# Side-chain substitutions in a nanobody against a DUF3006 protein

The target was a DUF3006 domain-containing protein from Clostridium thermobutyricum, or possibly one domain of it. Its binding site combined a helical face, adjacent strands and several loops, mixing hydrophobic and charged side chains.

Target sequence: MIEKNRDLYIMDRKEKDTFILENKYGKFIEVNSKFVFDNIKEGDVLAKINGRYYLDKAETENRRKIIENSVEGMWVDE

Starting nanobody (VHH) sequence: DVQLQESGGGSVQAGGSLTLSCTASGLGHFIVFRGWYRQAPGKERELIATIFGTSRKKYKDSVQGRFIITRDNTGDNTKSTVTLQMNRLKPEDTAVYYCNTVFLDGGRSTWGQGTRVTVSS

Structure prediction before any mutation:
Amino acid sequence: MIEKNRDLYIMDRKEKDTFILENKYGKFIEVNSKFVFDNIKEGDVLAKINGRYYLDKAETENRRKIIENSVEGMWVDE
Amino acid sequence: DVQLQESGGGSVQAGGSLTLSCTASGLGHFIVFRGWYRQAPGKERELIATIFGTSRKKYKDSVQGRFIITRDNTGDNTKSTVTLQMNRLKPEDTAVYYCNTVFLDGGRSTWGQGTRVTVSS
């Protein structure tokens, strides 16, 4: 299978012991932090593998580059 | 794929306000951000406001404090509306305003047809 079907999520925010993740349909799901590995920050892209969520470094960097190329010269950050 | 439609453009006197809307339909891929661009006569199209996810926003210096981007999540998951509230408008804000959506797959962009804003002094 070509990798375009990877089970990916984007980290929107963390609330206490819960991660709020966005799936490819724009729907938010709640995942207990015990199933989320690595040091995950807002905007990180996660891969779900066997019920567990890990940082996808390549897609996280891809997302960062897309943002940097698009929003260069903009700054009023969070 | 995603289809975008802008509305709300028009003519206004300097100091006035306008609200632009952009309705998206057909969402089915990871969205990096939604944004508003503008293109003034004789100038390049520039990104002026972005929204990431539900609440994180960034603005170009020239519009910060005057423009507010928001996302309305009251529709179904296949539609969403992004608005740009433009306050204290200046003649320099005269441009065609475009909304866009940028996807994770290669940074692909989808654009609306644009809505014209004219600010007279």

The structures and binding effects described here, however plausible, were computed rather than measured. Each round altered the template, meaning the best design so far, and substitutions were carried forward only when they improved on it.

## Round 1. I31Y

Binder Ile31, in CDR1, only grazed target Ile10. With tyrosine in its place, predicted binding was far worse than the template's. The variant could not be placed reliably on the target, so a poor fit for the larger ring remained conjecture.

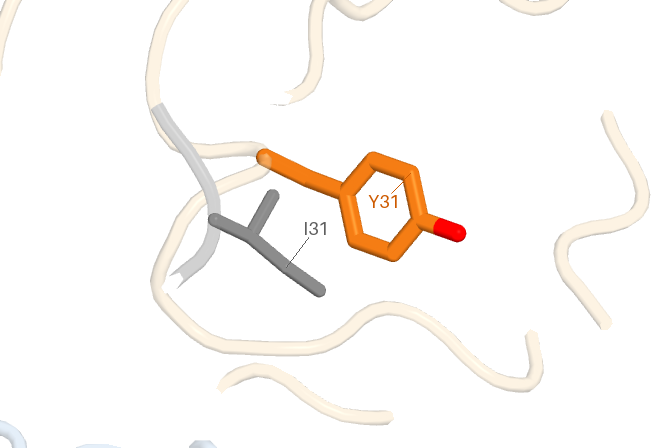
I31Y is shown with the old side chain gray and the new one orange; target residues, blue in other close-ups, are too distant to draw. Throughout, dashed lines are the polar contacts of just the one model drawn; a bond that most other predictions lack is treated as absent in the text.

## Round 2. V32D

Aspartate replaced CDR1 Val32, which rested against Arg63, Ile66 and Ile67 of the target helix. For this variant, modelled binding deteriorated. In a shifted pose, Asp32 formed a salt bridge with target Arg63, touched Ile10 and made a backbone hydrogen bond to Glu22. These gains apparently did not repay the loss of a hydrophobic partner for the helix's isoleucines.

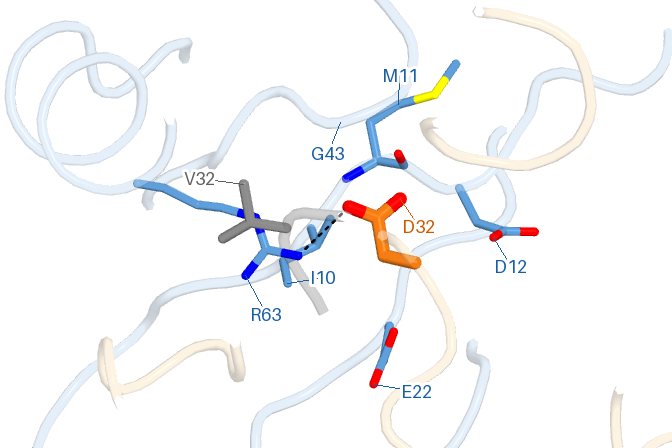
V32D is shown near target Ile10, Glu22 and Arg63, with the old binder superimposed on the new pose.

## Round 3. T54D

CDR2 Thr54, which lay against target Phe28, became aspartate. Predicted binding after T54D was worse than that of the template, and no dependable pose emerged. A carboxylate may have been unwelcome beside an aromatic ring and the target's acidic Asp12.

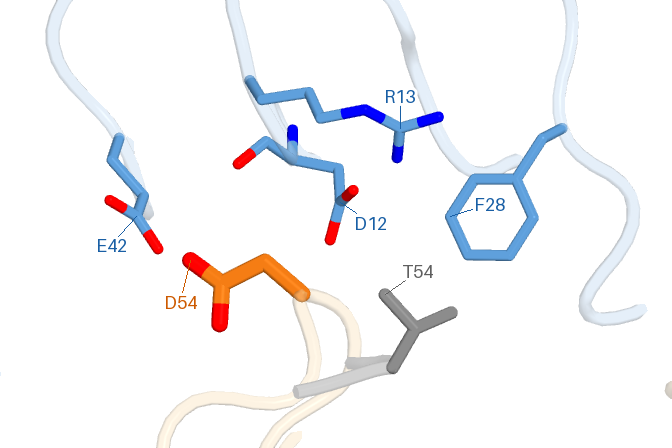
The T54D variant is superimposed on the earlier pose, near target Asp12, Arg13, Phe28 and Glu42.

## Round 4. L104N

CDR3 Leu104 packed against target Arg63 and made a backbone hydrogen bond to Asn62. The asparagine variant was expected to bind less strongly than the template. Asn104 merely brushed target Arg63 and Ile66, suggesting that a small amide could not reproduce leucine's packing along the helix.

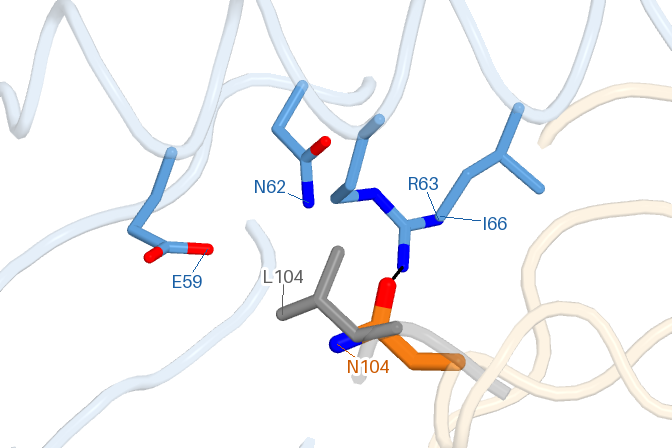
L104N is shown with target Glu59, Asn62, Arg63 and Ile66.

## Round 5. R56G

This substitution removed the side chain of CDR2 Arg56, which formed a salt bridge with target Asp77. Variant and template were about equivalent in predicted binding. Gly56 made no lasting contact, so the bridge had probably contributed little, as is common when water competes for both charges. The template kept Arg56.

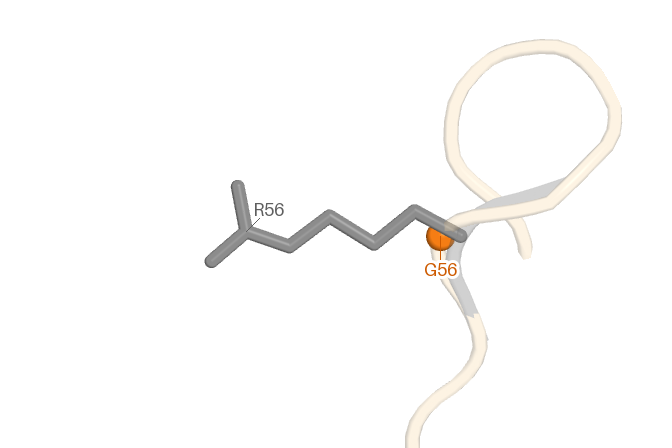
R56G is shown with the old binder superimposed on the new pose and no target residue within drawing range.

## Round 6. G28D

Aspartate replaced CDR1 Gly28, which lightly touched target Lys24. For this variant, computed binding improved, and G28D entered the template. Asp28 still only skimmed that lysine, while binder Lys58 gained packing against target Trp75. Longer-range attraction between opposite charges may have helped, but no salt bridge appeared at the substituted position.

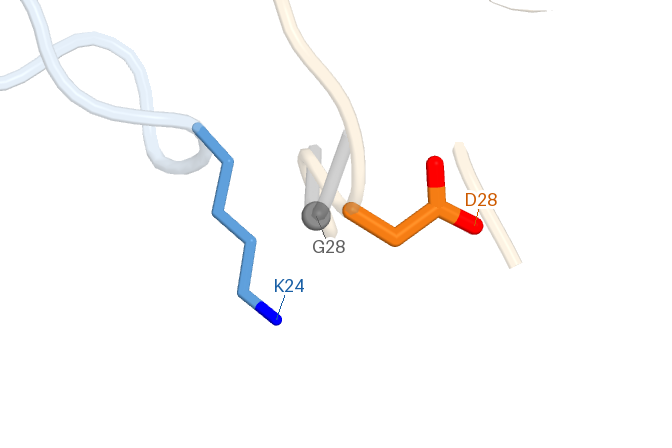
G28D is shown with target Lys24.

## Round 7. F33W

CDR1 Phe33, seated on target Ser70 and Val71, was enlarged to tryptophan. Modelled binding afterward was far worse than that of the template. Trp33 packed against target Ile67 and Ser70 and hydrogen-bonded to the serine, but left Val71. Binder contacts with target Val76 and Glu78 also disappeared, suggesting that the larger ring disturbed the surrounding fit.

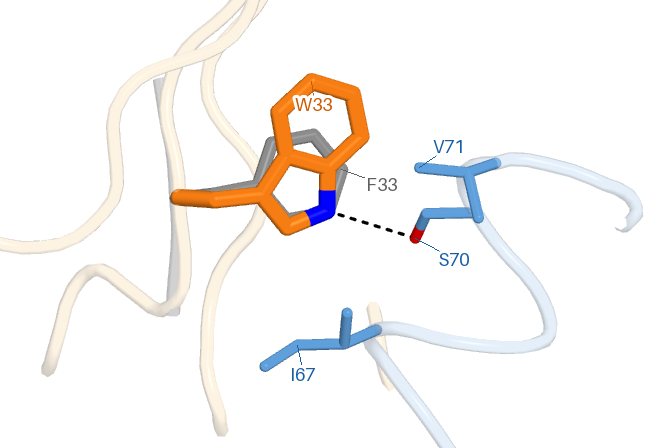
F33W is shown with target Ile67, Ser70 and Val71.

## Round 8. F103L

CDR3 Phe103 scarcely reached target Ile66. The leucine variant was predicted to bind more strongly than the template and replaced it. Leu103 remained marginal, but binder Arg34 gained a salt bridge with target Glu22, and binder Phe30 extended its packing. Other contacts lapsed, including a backbone hydrogen bond between binder His29 and target Lys24. The benefit was probably indirect.

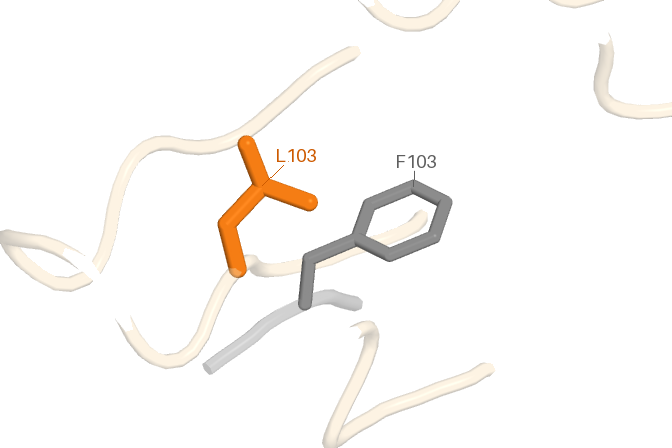
F103L is shown with no target residue near enough to draw.

## Round 9. F33L and Y59P

Binder Phe33, against target Ser70 and Val71, became leucine, while CDR2 Tyr59, grazing target Met74, became proline. Relative to the template, predicted binding was worse. Leu33 only skimmed the target helix, Pro59 stayed peripheral, and binder Tyr37 lost its hydrogen bond to the backbone of target Ser70. Either reduced packing or proline's backbone constraint could have been responsible.

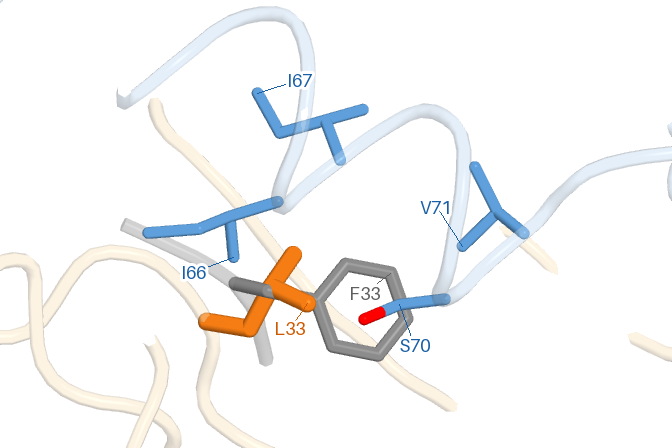
F33L is shown with target Ile66, Ile67, Ser70 and Val71.

## Round 10. T54N and L104N

Two binder residues became asparagine. Thr54 had hydrogen-bonded to target Asp12 and Arg13 and touched Phe28, while Leu104 had lain along target Glu59, Asn62 and Arg63. For this variant, computed binding deteriorated sharply.

Asn54 kept only the backbone bond to target Asp12 and the Phe28 contact. Asn104 kept its backbone bond but traded its packing for a hydrogen bond to target Glu59. Round 4 suggested that losing leucine contributed, although the share due to T54N was unknown.

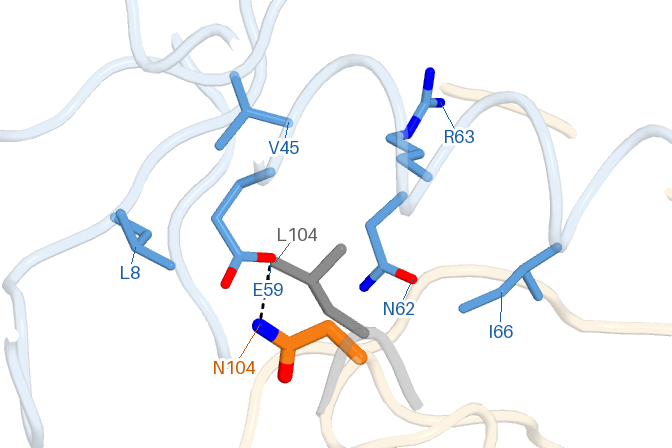
L104N is shown with target Val45, Glu59, Asn62 and Arg63 among its neighbors.

## Round 11. H29S and F30P

In CDR1, serine replaced His29, which brushed target Lys24, and proline replaced Phe30, which covered target Leu8 to Ile10 and Glu22 to Lys24. Predicted binding afterward was better than that of the template, and both substitutions were retained.

Ser29 remained peripheral, and Pro30 covered just target Leu8, Ile10 and Lys24. Elsewhere the binder gained packing against target Tyr25, Val45 and Trp75. Proline may have steadied a favorable loop shape, but neither substitution was tested alone.

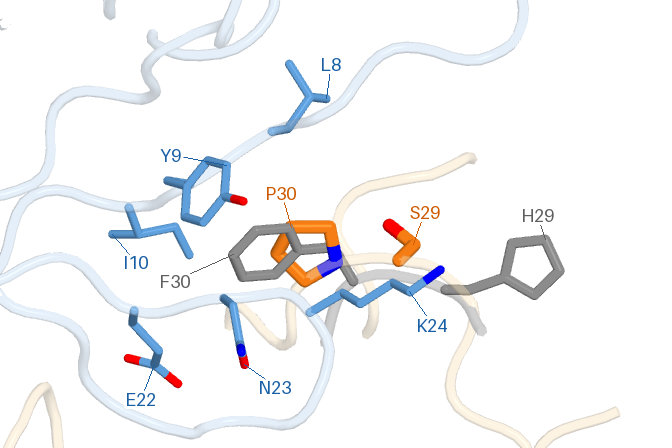
F30P and H29S are shown with target Leu8 to Ile10 and Glu22 to Lys24.

## Round 12. F52W and V102M

CDR2 Phe52 rested on target Ile67, and CDR3 Val102 on target Ile66. With tryptophan and methionine respectively, the variant was expected to bind far less strongly than the template. Both residues kept their partners, but salt bridges to target Glu22 and Asp77 and the hydrogen bond to Ser70 vanished. Added bulk at either position may have pried neighboring contacts apart.

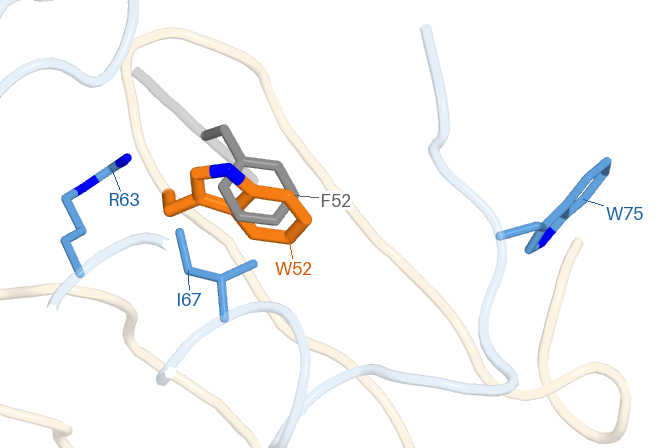
F52W is shown with target Arg63, Ile67 and Trp75.

## Round 13. Y59V and G107N

Binder Tyr59, now grazing target Trp75, became valine, and CDR3 Gly107, just touching target Ile66, became asparagine. Against the template, modelled binding was worse. Val59 found no stable partner, whereas Asn107 hydrogen-bonded to target Asn62 and packed against Ile66. Binder Tyr37 lost its bond to target Ser70. That loss, or the removal of the aromatic ring or flexible glycine, may have outweighed the gains.

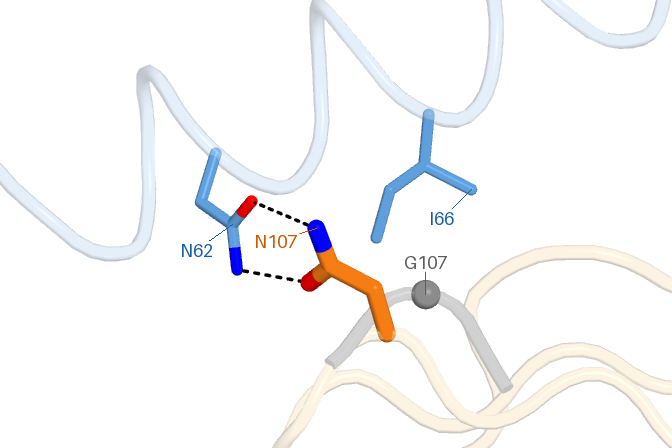
G107N is shown with target Asn62 and Ile66.

## Round 14. I31F

Phenylalanine replaced binder Ile31, which lightly touched target Ile10 and Glu22. For this variant, predicted binding deteriorated greatly. Phe31 reached target Gly26, but the salt bridge to Asp77 broke, and binder Leu104 lost packing against target Glu59 and Asn62. Accommodating the ring apparently unsettled distant parts of the interface.

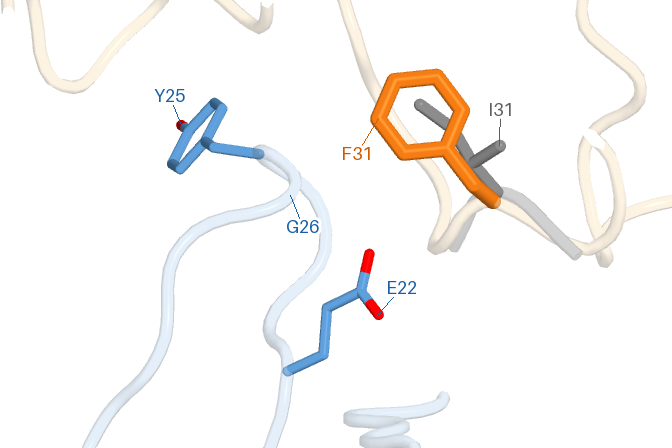
I31F is shown with target Glu22, Tyr25 and Gly26.

## Round 15. P30W and V32L

Binder Pro30, on target Leu8, Ile10 and Lys24, became tryptophan, and binder Val32, on target Arg63 and Ile66, became leucine. Computed binding afterward was far worse than that of the template. Trp30 added contacts with target Glu22 and Asn23, but Leu32 held only target Ile66. The pose shifted, and binder Arg34 lost its salt bridge. One or both replacements were probably too large for the original arrangement.

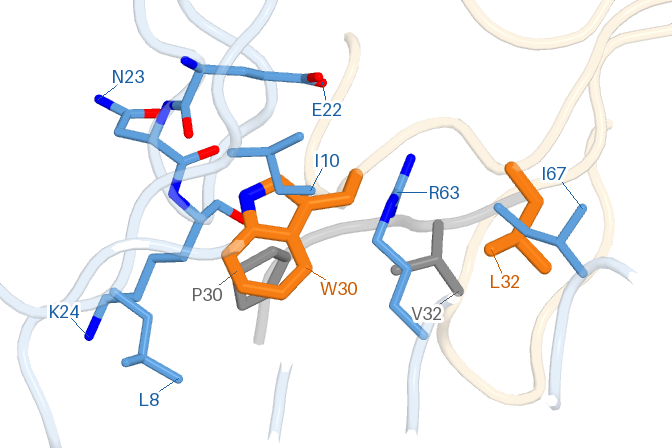
P30W and V32L are shown with target Leu8, Ile10, Glu22 to Lys24, Arg63 and Ile67.

## Round 16. L103H

Binder Leu103 made only glancing contact with target Ile66. The histidine variant was predicted to bind less strongly than the template. His103 was equally marginal, yet hydrogen bonds to target Asp12, Arg13 and Ser70 were lost elsewhere. Local contacts did not explain this; the position may have influenced the shape of CDR3.

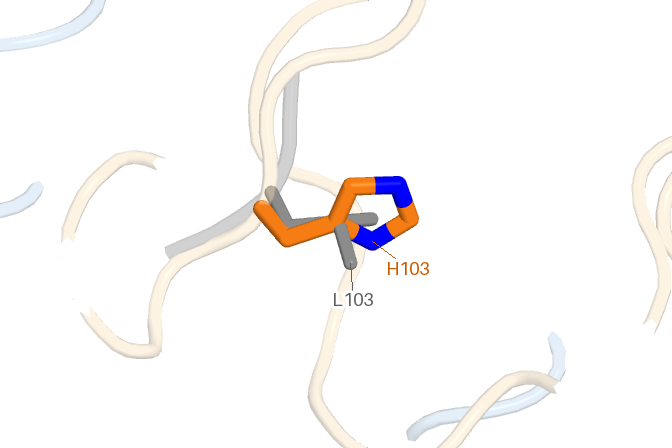
L103H is shown with no target residue within drawing range.

## Round 17. L27M

Methionine replaced CDR1 Leu27, which leaned on target Tyr25. Predicted binding was roughly equivalent to the template's. Met27 made the same contact, suggesting that either nonpolar side chain could serve against the ring. Leucine was kept.

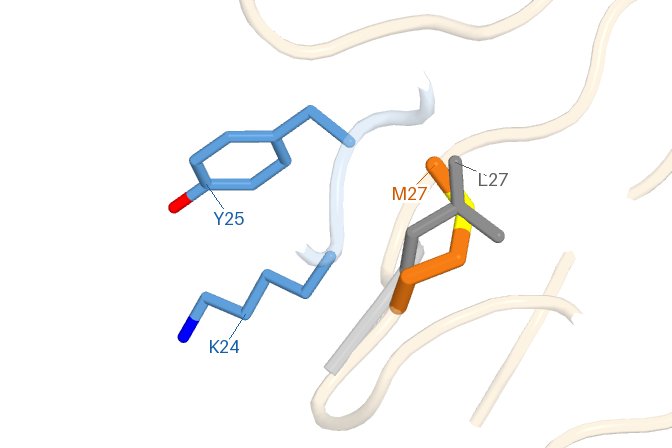
L27M is shown with target Lys24 and Tyr25.

## Round 18. I31K

Binder Ile31, at the fringe of target Ile10 and Glu22, became lysine. For this variant, modelled binding deteriorated severely. Lys31 formed no salt bridge with the nearby glutamate. The pose moved, CDR1 lost packing against target Leu8, Tyr25 and Ile66, and binder Arg71 paired with target Asp12 but approached the like-charged Arg13. Taken with rounds 1 and 14, this suggested that isoleucine supported the conformation of CDR1.

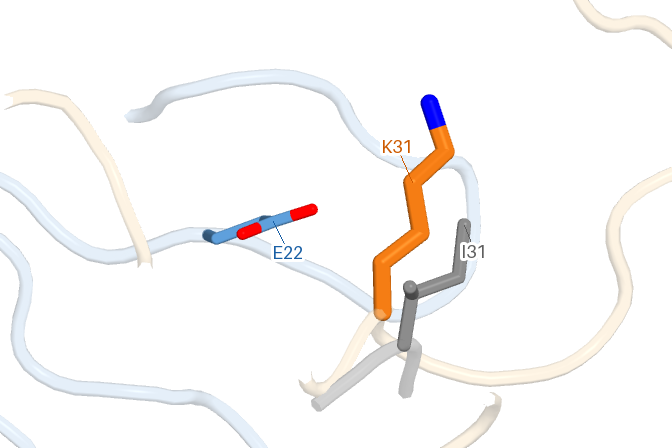
I31K is shown with target Glu22.

## Round 19. T54F

Phenylalanine replaced binder Thr54, which made a backbone hydrogen bond to target Asp12, bonded to Arg13 and touched Phe28. Predicted binding after T54F was on par with that of the template, which kept threonine. Phe54 preserved the target Asp12 and Phe28 contacts, while polar links to Arg13, Ser70 and Asp77 lapsed. Aromatic packing may have offset those losses.

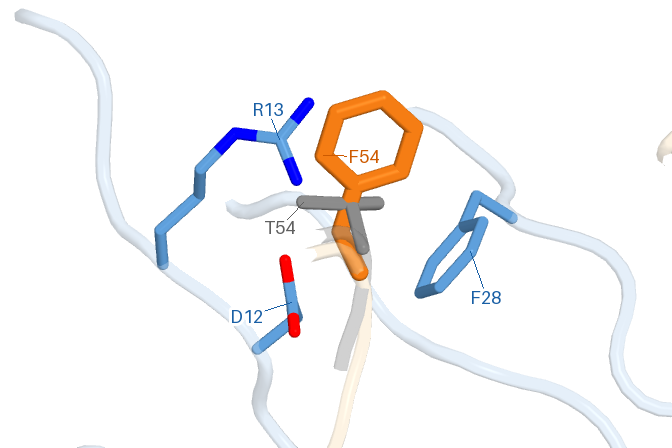
T54F is shown with target Asp12, Arg13 and Phe28.

## The resulting design and the target's preferences

The best design was the template established in round 11. It carried G28D, H29S, F30P and F103L, and was predicted to bind far better than the starting nanobody, with a confidently modelled interface.

Final sequence: DVQLQESGGGSVQAGGSLTLSCTASGLDSPIVFRGWYRQAPGKERELIATIFGTSRKKYKDSVQGRFIITRDNTGDNTKSTVTLQMNRLKPEDTAVYYCNTVLLDGGRSTWGQGTRVTVSS

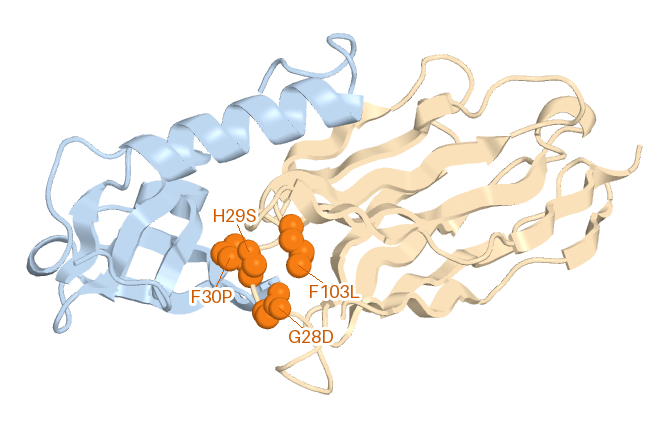
The final complex is shown with the target pale blue, the binder pale orange and side chains differing from the start as orange spheres.

The predictions favored closely fitted hydrophobic side chains along the target helix. Binder Val32, Phe33, Phe52, Val102 and Leu104, helped by framework Leu47, covered the face running from target Glu59 to Val71. Polar replacements at binder positions 32 and 104 fared worse, as did every variant that enlarged one of those five CDR residues, although some carried a second substitution.

Around that core, the favored design paired binder Arg34 and Arg71 with target Glu22, binder Lys58 with target Asp77, and binder Tyr37 with the backbone of target Ser70. Binder position 54 accepted threonine or phenylalanine against target Phe28, but aspartate was disfavored. Position 27 accepted leucine or methionine, and binder Arg56 appeared dispensable.

The predicted gains came mostly from lightly contacting positions in the binder's loops, with aspartate at 28, leucine at 103, and serine at 29 combined with the more closely packed proline at 30. Light contact did not guarantee freedom, however, since aromatic residues and lysine were strongly disfavored in place of binder Ile31. Overall, the predictions favored preserving the hydrophobic fit and avoiding extra bulk or new polar bonds that came at its expense.